Designing a nanobody against a deazaflavin-dependent oxidoreductase

The target is a nitroreductase family deazaflavin-dependent oxidoreductase from an Anaerolineales bacterium.

Target sequence: MEQQLDEGLKQDRTIDITTIGRTTGAKRRIEIWFFNIDGRIYITGSPGTRGWYANMLANPKITFHLKCTVRGDIPGRAYPVTDTKERQRVLLAIFDELDGDRDLDMWITRSPLVEVDPCMDKVEIC

Starting nanobody, numbered sequentially along the chain: QVQLQESGGGLVQPGGSLRLSCAASGFVSNILNMRWYRQAPGEEREFVAFINLFDGYTNYADSVKGRFTISRDNGKNTLYLQMNSLKPEDTAVYFCVAKLRGGEESWGQGTQVTVSS

Folding the sequences together gives this model.
């Protein structure tokens, strides 16, 4: 079970996540992509505001709902990536996985970017 | 494990318009990006248009830029190519292509577009 979930975090791309609504406190489930960069899990989006990002800033507890290669729910904790050099390094690695030519400066300054720490063994840490 | 079926091809006069559709079925959540290619008789396949499913980034071959528009529906299961101001040199079989996680590609059977008087 745990080993299969770890495999899903390495192989999958499309998941659902559940965040806690910033204003309402209600659970919000959405479909999104994640990126595994050197064993670390990231979520990002195009420059601009995102409800899921605002929710994570207010309450970092989330649930990963793996639904492709492996099915399972993993509690996790989101940590915003705010350092410009770190954002650049991570976004460049993400762009390497995506085809096309994107405005790196706009993404560094205006895209939401979080690192997610999945709590595979310990629910209370998340 | 993704199947693609193109439709919307046909015969049209120069200056006319066509809209191609590509219906995707099977394990569609594995699709990373989708493309249109075309192939005229005796020629190699030629890139036409690209869309990334993560952020909607699009790119076009110079020969079709400003005339063709790639898009997809809200359900993420159908890819479109709107072709305006068609020219005889646009005559080809048009293929829908999906790039899957893991690098594998899935190709449709193609739909014929003929631009002629």

All structures and binding effects here are computed predictions, not laboratory measurements.

The first mutant, Tyr57Ser in the nanobody's CDR2, is predicted to bind worse than the starting design. The tyrosine lies against the target loop of Gly100, Asp101 and Arg102 and hydrogen bonds to the Asp101 backbone. Serine yields no reliable pose, perhaps because it covers so much less surface. The starting design remains the current lead.

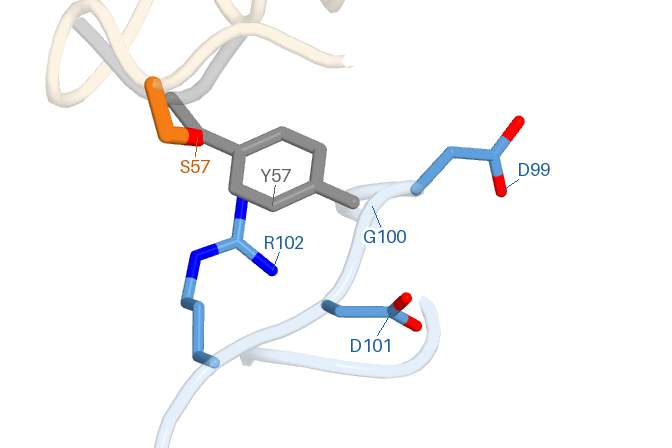
Tyr57Ser, with the old side chain in gray, the new one in orange and target residues Asp99 to Arg102 in blue. Throughout, dashed lines are the polar contacts of just the one model drawn; some don't hold up in repeat predictions, and the text doesn't count them.

Combining Asn52Ser with Tyr57Ser gives a large predicted gain. Binder Asn52 only grazes the target, whereas both new CDR2 serines hydrogen bond to target Arg102. Binder Asn59 also gains a bond to the target's Asp101 backbone, and binder Asn33 trades target Asp99 for the Leu98 backbone. Since Tyr57Ser alone is unfavorable, Ser52 makes the difference in this pairing, possibly by leaving room for the arginine to meet two small hydroxyl groups. Both swaps pass into the current lead.

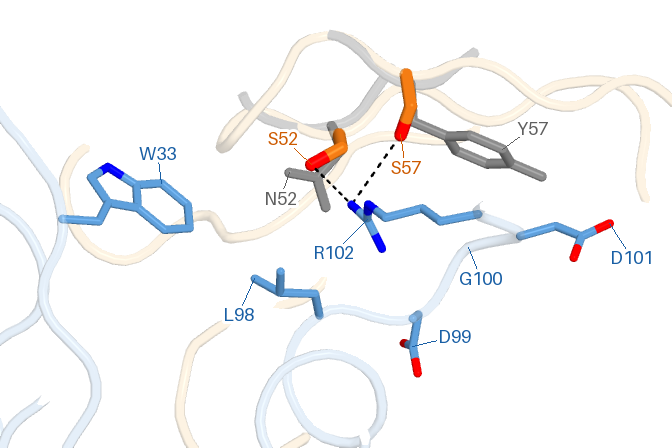
Asn52Ser and Tyr57Ser with target Trp33 and Leu98 to Arg102.

Val28Thr, in CDR1, leaves predicted binding about the same and is not kept. Neither side chain makes lasting contact with the target, so the added hydroxyl has no evident partner there.

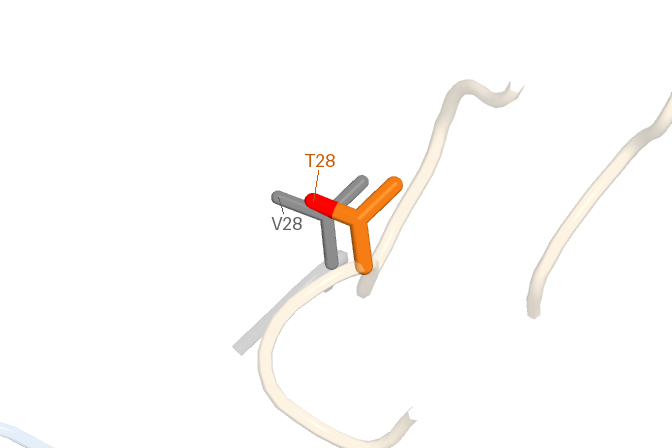
Val28Thr, with no target residue near enough to draw.

Together, Phe54Trp and Asn59His in CDR2 are computed to be strongly unfavorable. In the current lead, Phe54 nestles among target Trp33, Phe35, Thr44, Leu98 and Trp107, while Asn59 bonds to the target's Asp101 backbone. The mutant cannot be placed with confidence. Tryptophan may be too large for that mostly hydrophobic pocket, but either swap could be responsible.

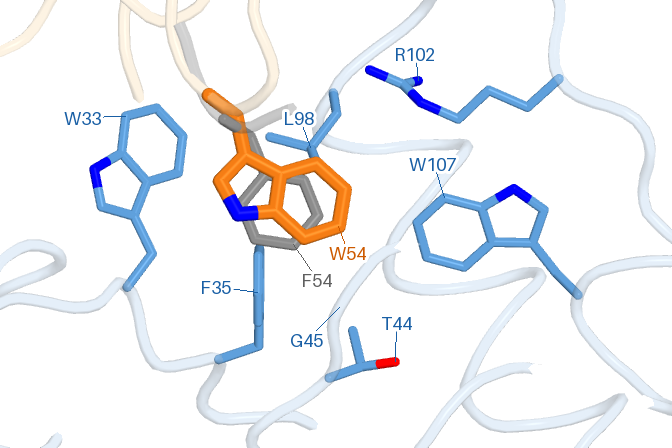
Phe54Trp among target residues including Trp33, Phe35, Leu98 and Trp107.

Arg101His, in CDR3, is predicted to be roughly neutral. The arginine bonds to the backbones of target Gln11 and Asp12 but sits near the like charge of target Arg13. Histidine keeps the Gln11 bond and exchanges the Asp12 bond for one to Arg13. These changes may cancel out, and the current lead keeps arginine.

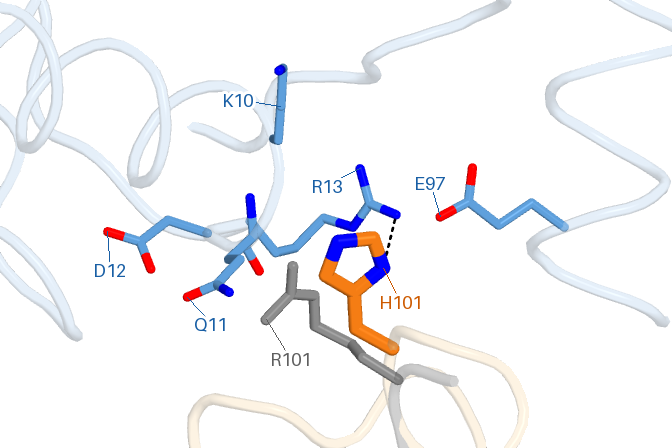
Arg101His beside target Lys10 to Arg13 and Glu97.

Phe50Asp, in CDR2, is expected to hurt badly. The phenyl ring rests on target Asp99 and Gly100, whereas aspartate finds no stable contact, and binder Asn33, Asn59 and Arg101 lose bonds to the target backbone. The likely cost is lost packing, compounded by bringing a negative charge toward an acidic loop.

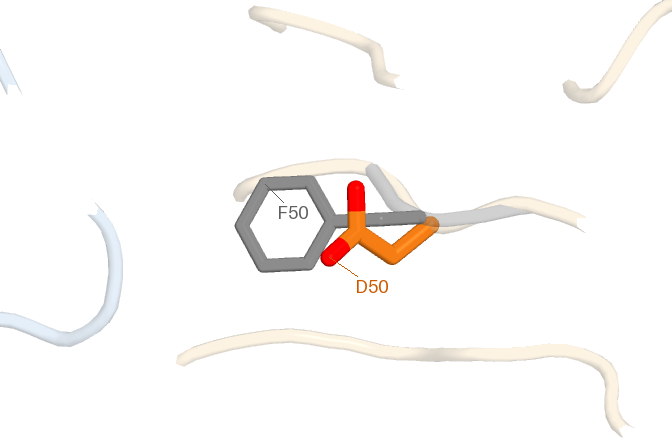
Phe50Asp, with the old binder overlaid on the new pose and no target residue close enough to show.

Phe54Ile is predicted to weaken binding greatly. It takes the binder's ring out of the pocket lined by target Trp33, Phe35 and Trp107, and no dependable pose emerges. Isoleucine is also hydrophobic, which suggests that the pocket cares about size and flat aromatic shape as well.

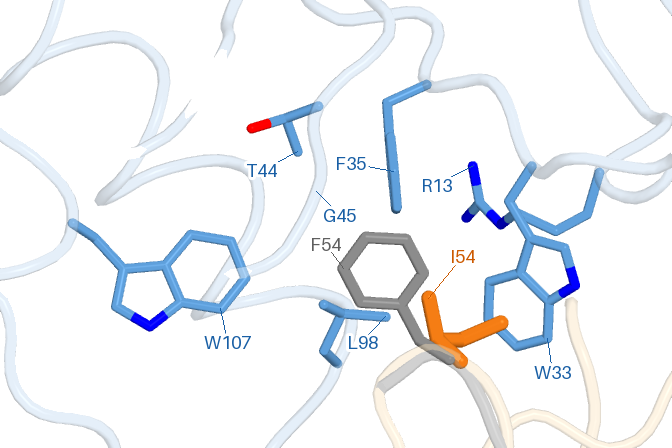
Phe54Ile laid onto the earlier pose, with target residues including Trp33, Phe35, Leu98 and Trp107.

Arg35Lys in CDR1 with Phe54Tyr in CDR2 makes little predicted difference. Binder Arg35 has no persistent contact, and lysine merely brushes target Asp99. Tyrosine still sits against target Trp33, Phe35 and Leu98, losing the Trp107 contact but bonding to the Thr44 backbone. CDR1 also picks up contacts with target Arg13. The pocket appears to tolerate a similar ring, at least in this pairing, but neither swap is adopted.

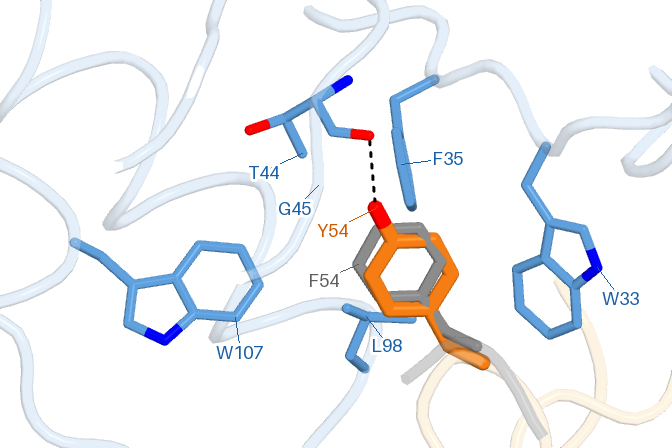
Phe54Tyr with target Trp33, Phe35, Thr44, Gly45, Leu98 and Trp107.

The mutant carrying Leu53Ile in CDR2 and Lys99Leu in CDR3 shows a large predicted loss. Binder Leu53 leans on target Trp33, and binder Lys99 forms a salt bridge with target Asp99. The mutant has no trustworthy pose. Removing the charge is a plausible cause, although the altered branching at position 53 may contribute.

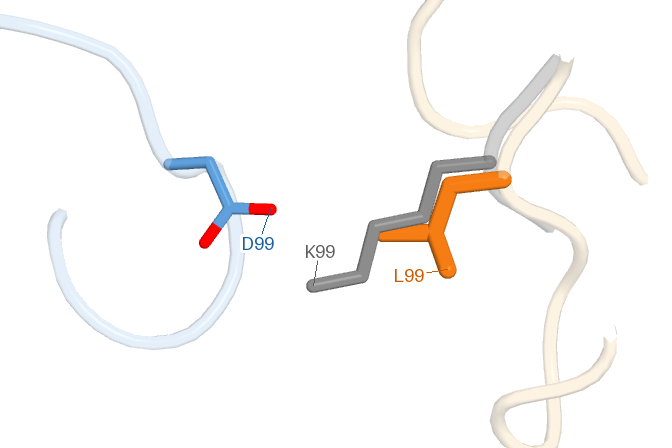
Lys99Leu laid onto the earlier pose, beside target Asp99.

Asn59Arg is predicted to bind far worse. The binder's asparagine touches target Asp101 and hydrogen bonds to its backbone, while arginine forms a salt bridge with the same residue. That looks attractive, so the contacts do not readily explain the size of the loss. An added charge pair is no guarantee of improvement.

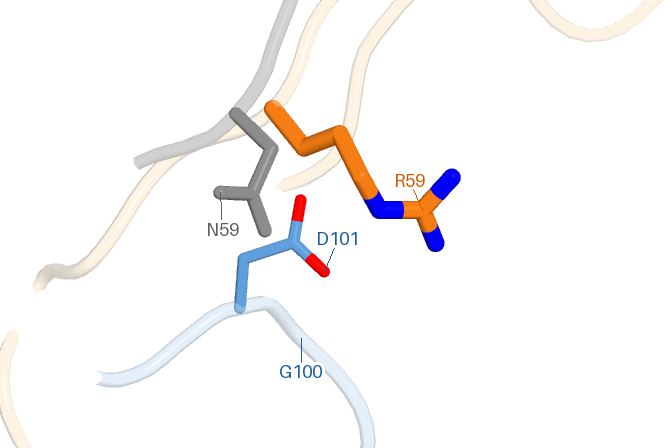
Asn59Arg next to target Gly100 and Asp101.

Ser52Trp is computed to be highly unfavorable. The binder gives up the hydroxyl that bonds to target Arg102, and its placement becomes uncertain. A bulky ring probably crowds this spot, consistent with serine's earlier advantage over asparagine.

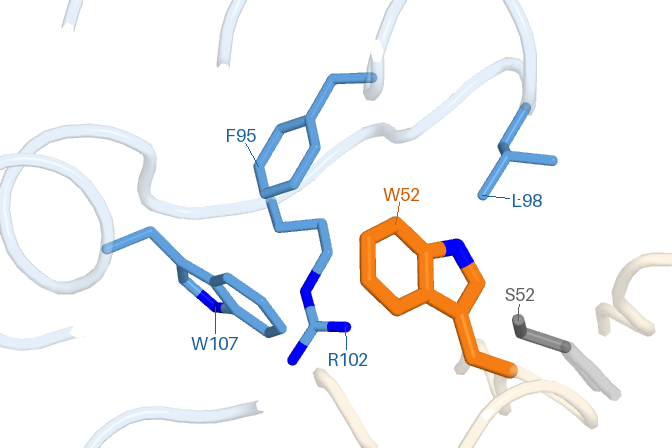
Ser52Trp with target Phe95, Leu98, Arg102 and Trp107.

Pairing Phe50Glu with Phe54Ile is expected to hurt severely. Glutamate loses the ring's contacts with target Asp99 and Gly100, and the whole pose shifts. Isoleucine still reaches target Trp33 and Phe35, and new backbone bonds form to Trp33, but binder Ser52 and Asp55 lose their bonds to target Arg102. The result echoes both Phe50Asp and Phe54Ile alone, so each swap may share the blame.

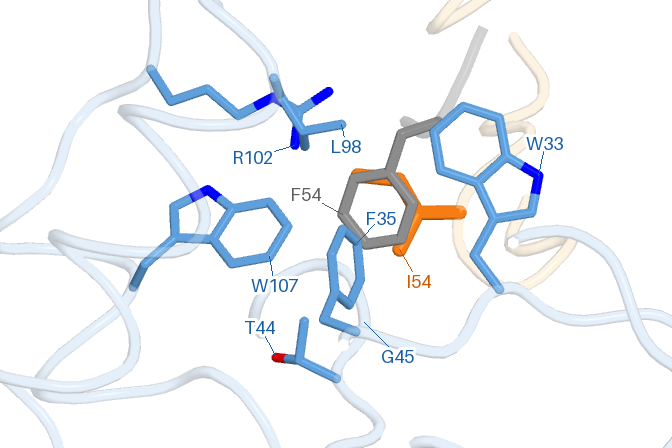
Phe54Ile with target residues including Trp33, Phe35, Thr44 and Arg102.

Asp55Ser, in CDR2, brings a large predicted loss. The aspartate forms a salt bridge with target Arg102, while serine instead bonds to target Asp101 and touches Trp107. Binder Ser52 also switches from Arg102 to Asp101. The negative charge may therefore hold the target's arginine where the neighboring serines can reach it.

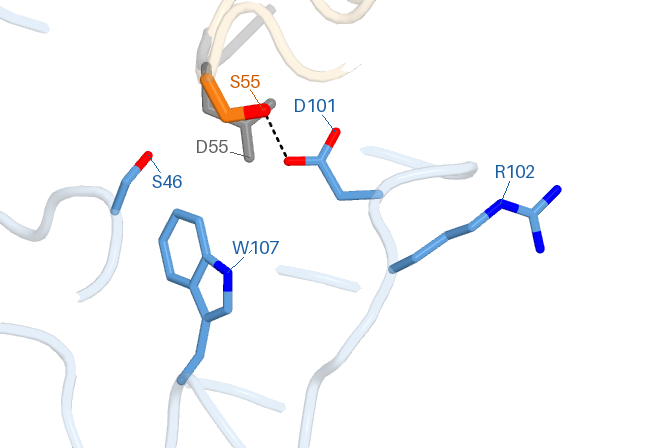
Asp55Ser with target Ser46, Asp101, Arg102 and Trp107.

With Val28Ile, predicted binding is essentially unchanged. Like valine and threonine, isoleucine at this CDR1 position has no sustained contact with the target. Valine stays.

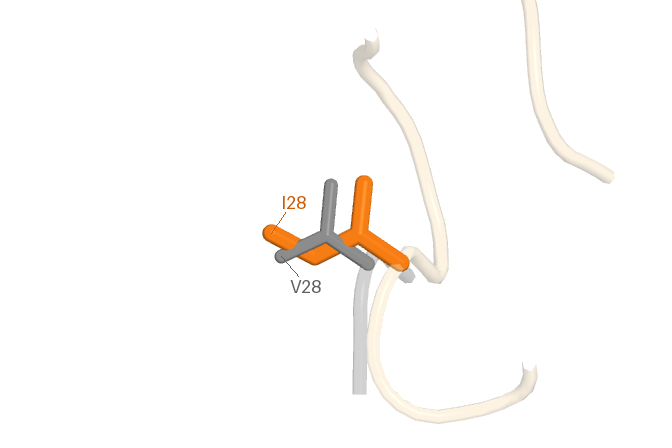
Val28Ile, with no target residue within drawing distance.

Phe54Val plus Arg101Glu is predicted to weaken binding sharply. The first swap puts a small branched side chain where the aromatic pocket held a ring, and the second reverses the binder's charge beside target Gln11, Asp12 and Arg13. No convincing pose results. The isoleucine mutants make valine a suspect, but its effect cannot be separated from the glutamate's.

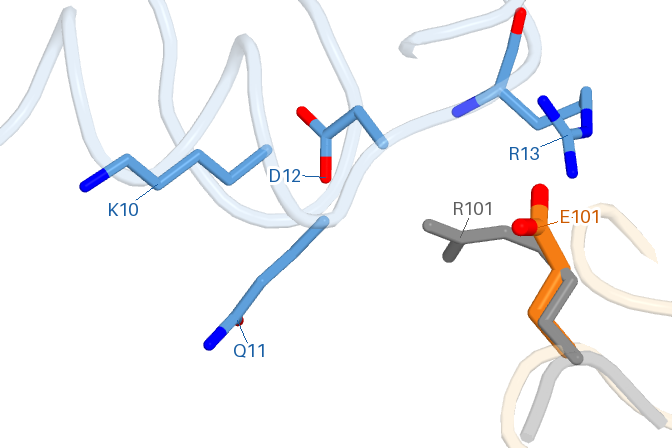
Arg101Glu laid onto the earlier pose, near target Lys10 to Arg13.

Lys99Asn is predicted to bind much worse. A shorter, neutral side chain cannot reproduce the binder's salt bridge to target Asp99, and the mutant has no well-defined pose. This single swap supports the idea that losing the lysine also mattered in the mutant containing Lys99Leu.

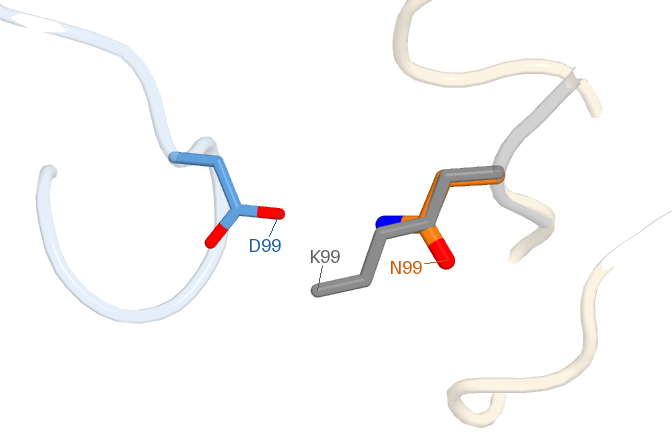
Lys99Asn laid onto the earlier pose, with target Asp99.

Leu100Arg, in CDR3, is expected to help, and it joins the current lead. Neither side chain touches the target consistently, so the effect seems indirect. The backbones of binder Ser29 and Ile31 now bond to target Arg13, and binder Leu32 settles against it. Binder Arg101 no longer holds its charge close to Arg13, though it loses its bond to target Gln11, as binder Asn59 does to target Asp101. A similar rearrangement brought no predicted gain with Arg35Lys and Phe54Tyr, so these contacts are at best a partial explanation.

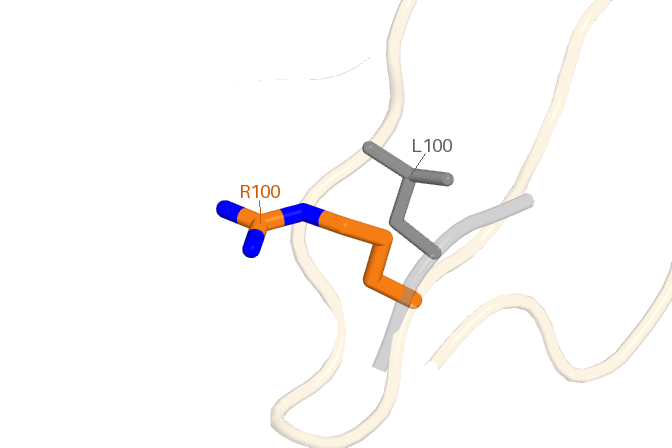
Leu100Arg, with no target residue close enough to appear.

Leu32Phe, in CDR1, is computed to be unfavorable against this updated lead. Leucine lies against target Arg13, Trp33 and Glu97, and phenylalanine keeps those contacts while adding Leu98. However, binder Lys99 loses its bond to the target's Glu97 backbone, and binder Arg101 no longer rests on target Arg13. The larger ring may disturb CDR3, and leucine is retained.

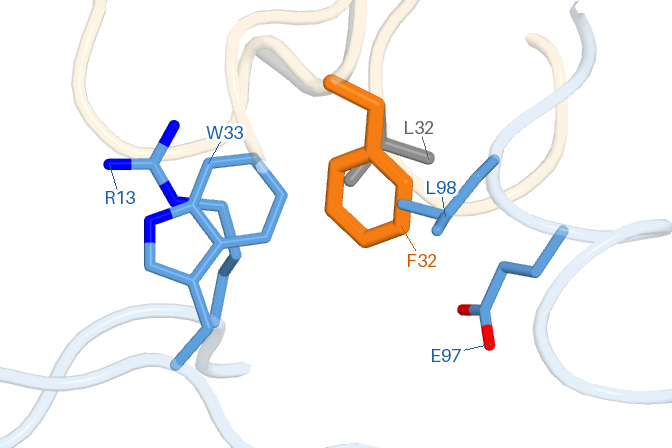
Leu32Phe with target Arg13, Trp33, Glu97 and Leu98.

The best design overall carries Asn52Ser, Tyr57Ser and Leu100Arg. It is predicted to bind far better than the starting nanobody, with a confidently modelled interface.

Final sequence: QVQLQESGGGLVQPGGSLRLSCAASGFVSNILNMRWYRQAPGEEREFVAFISLFDGSTNYADSVKGRFTISRDNGKNTLYLQMNSLKPEDTAVYFCVAKRRGGEESWGQGTQVTVSS

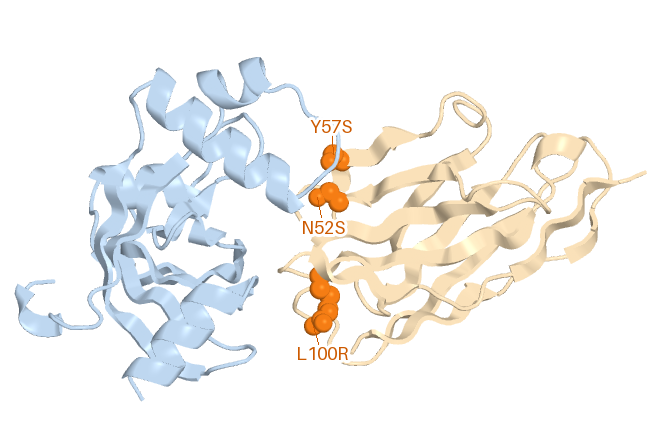
The final complex, with the target in pale blue, the binder in pale orange and the side chains changed from the start as orange spheres.

The predictions favor a binder that fills the target's aromatic pocket and complements its loop from Asp99 to Arg102. The pocket suits phenylalanine at binder position 54, with tyrosine apparently tolerated, while binder Leu32 and Leu53 cover target Trp33. Along the loop, the preferred binder has a ring at position 50, a positive Lys99 facing target Asp99, and a negative Asp55 with small serines at 52 and 57 around target Arg102. Arginine is favored over leucine at binder position 100 for less clear reasons, and position 28 is indifferent to the swaps tried.

The same predictions argue against aliphatic side chains at binder position 54, acids at 50, extra bulk at 32 or 52, arginine at 59, and removing the charge at 55 or 99.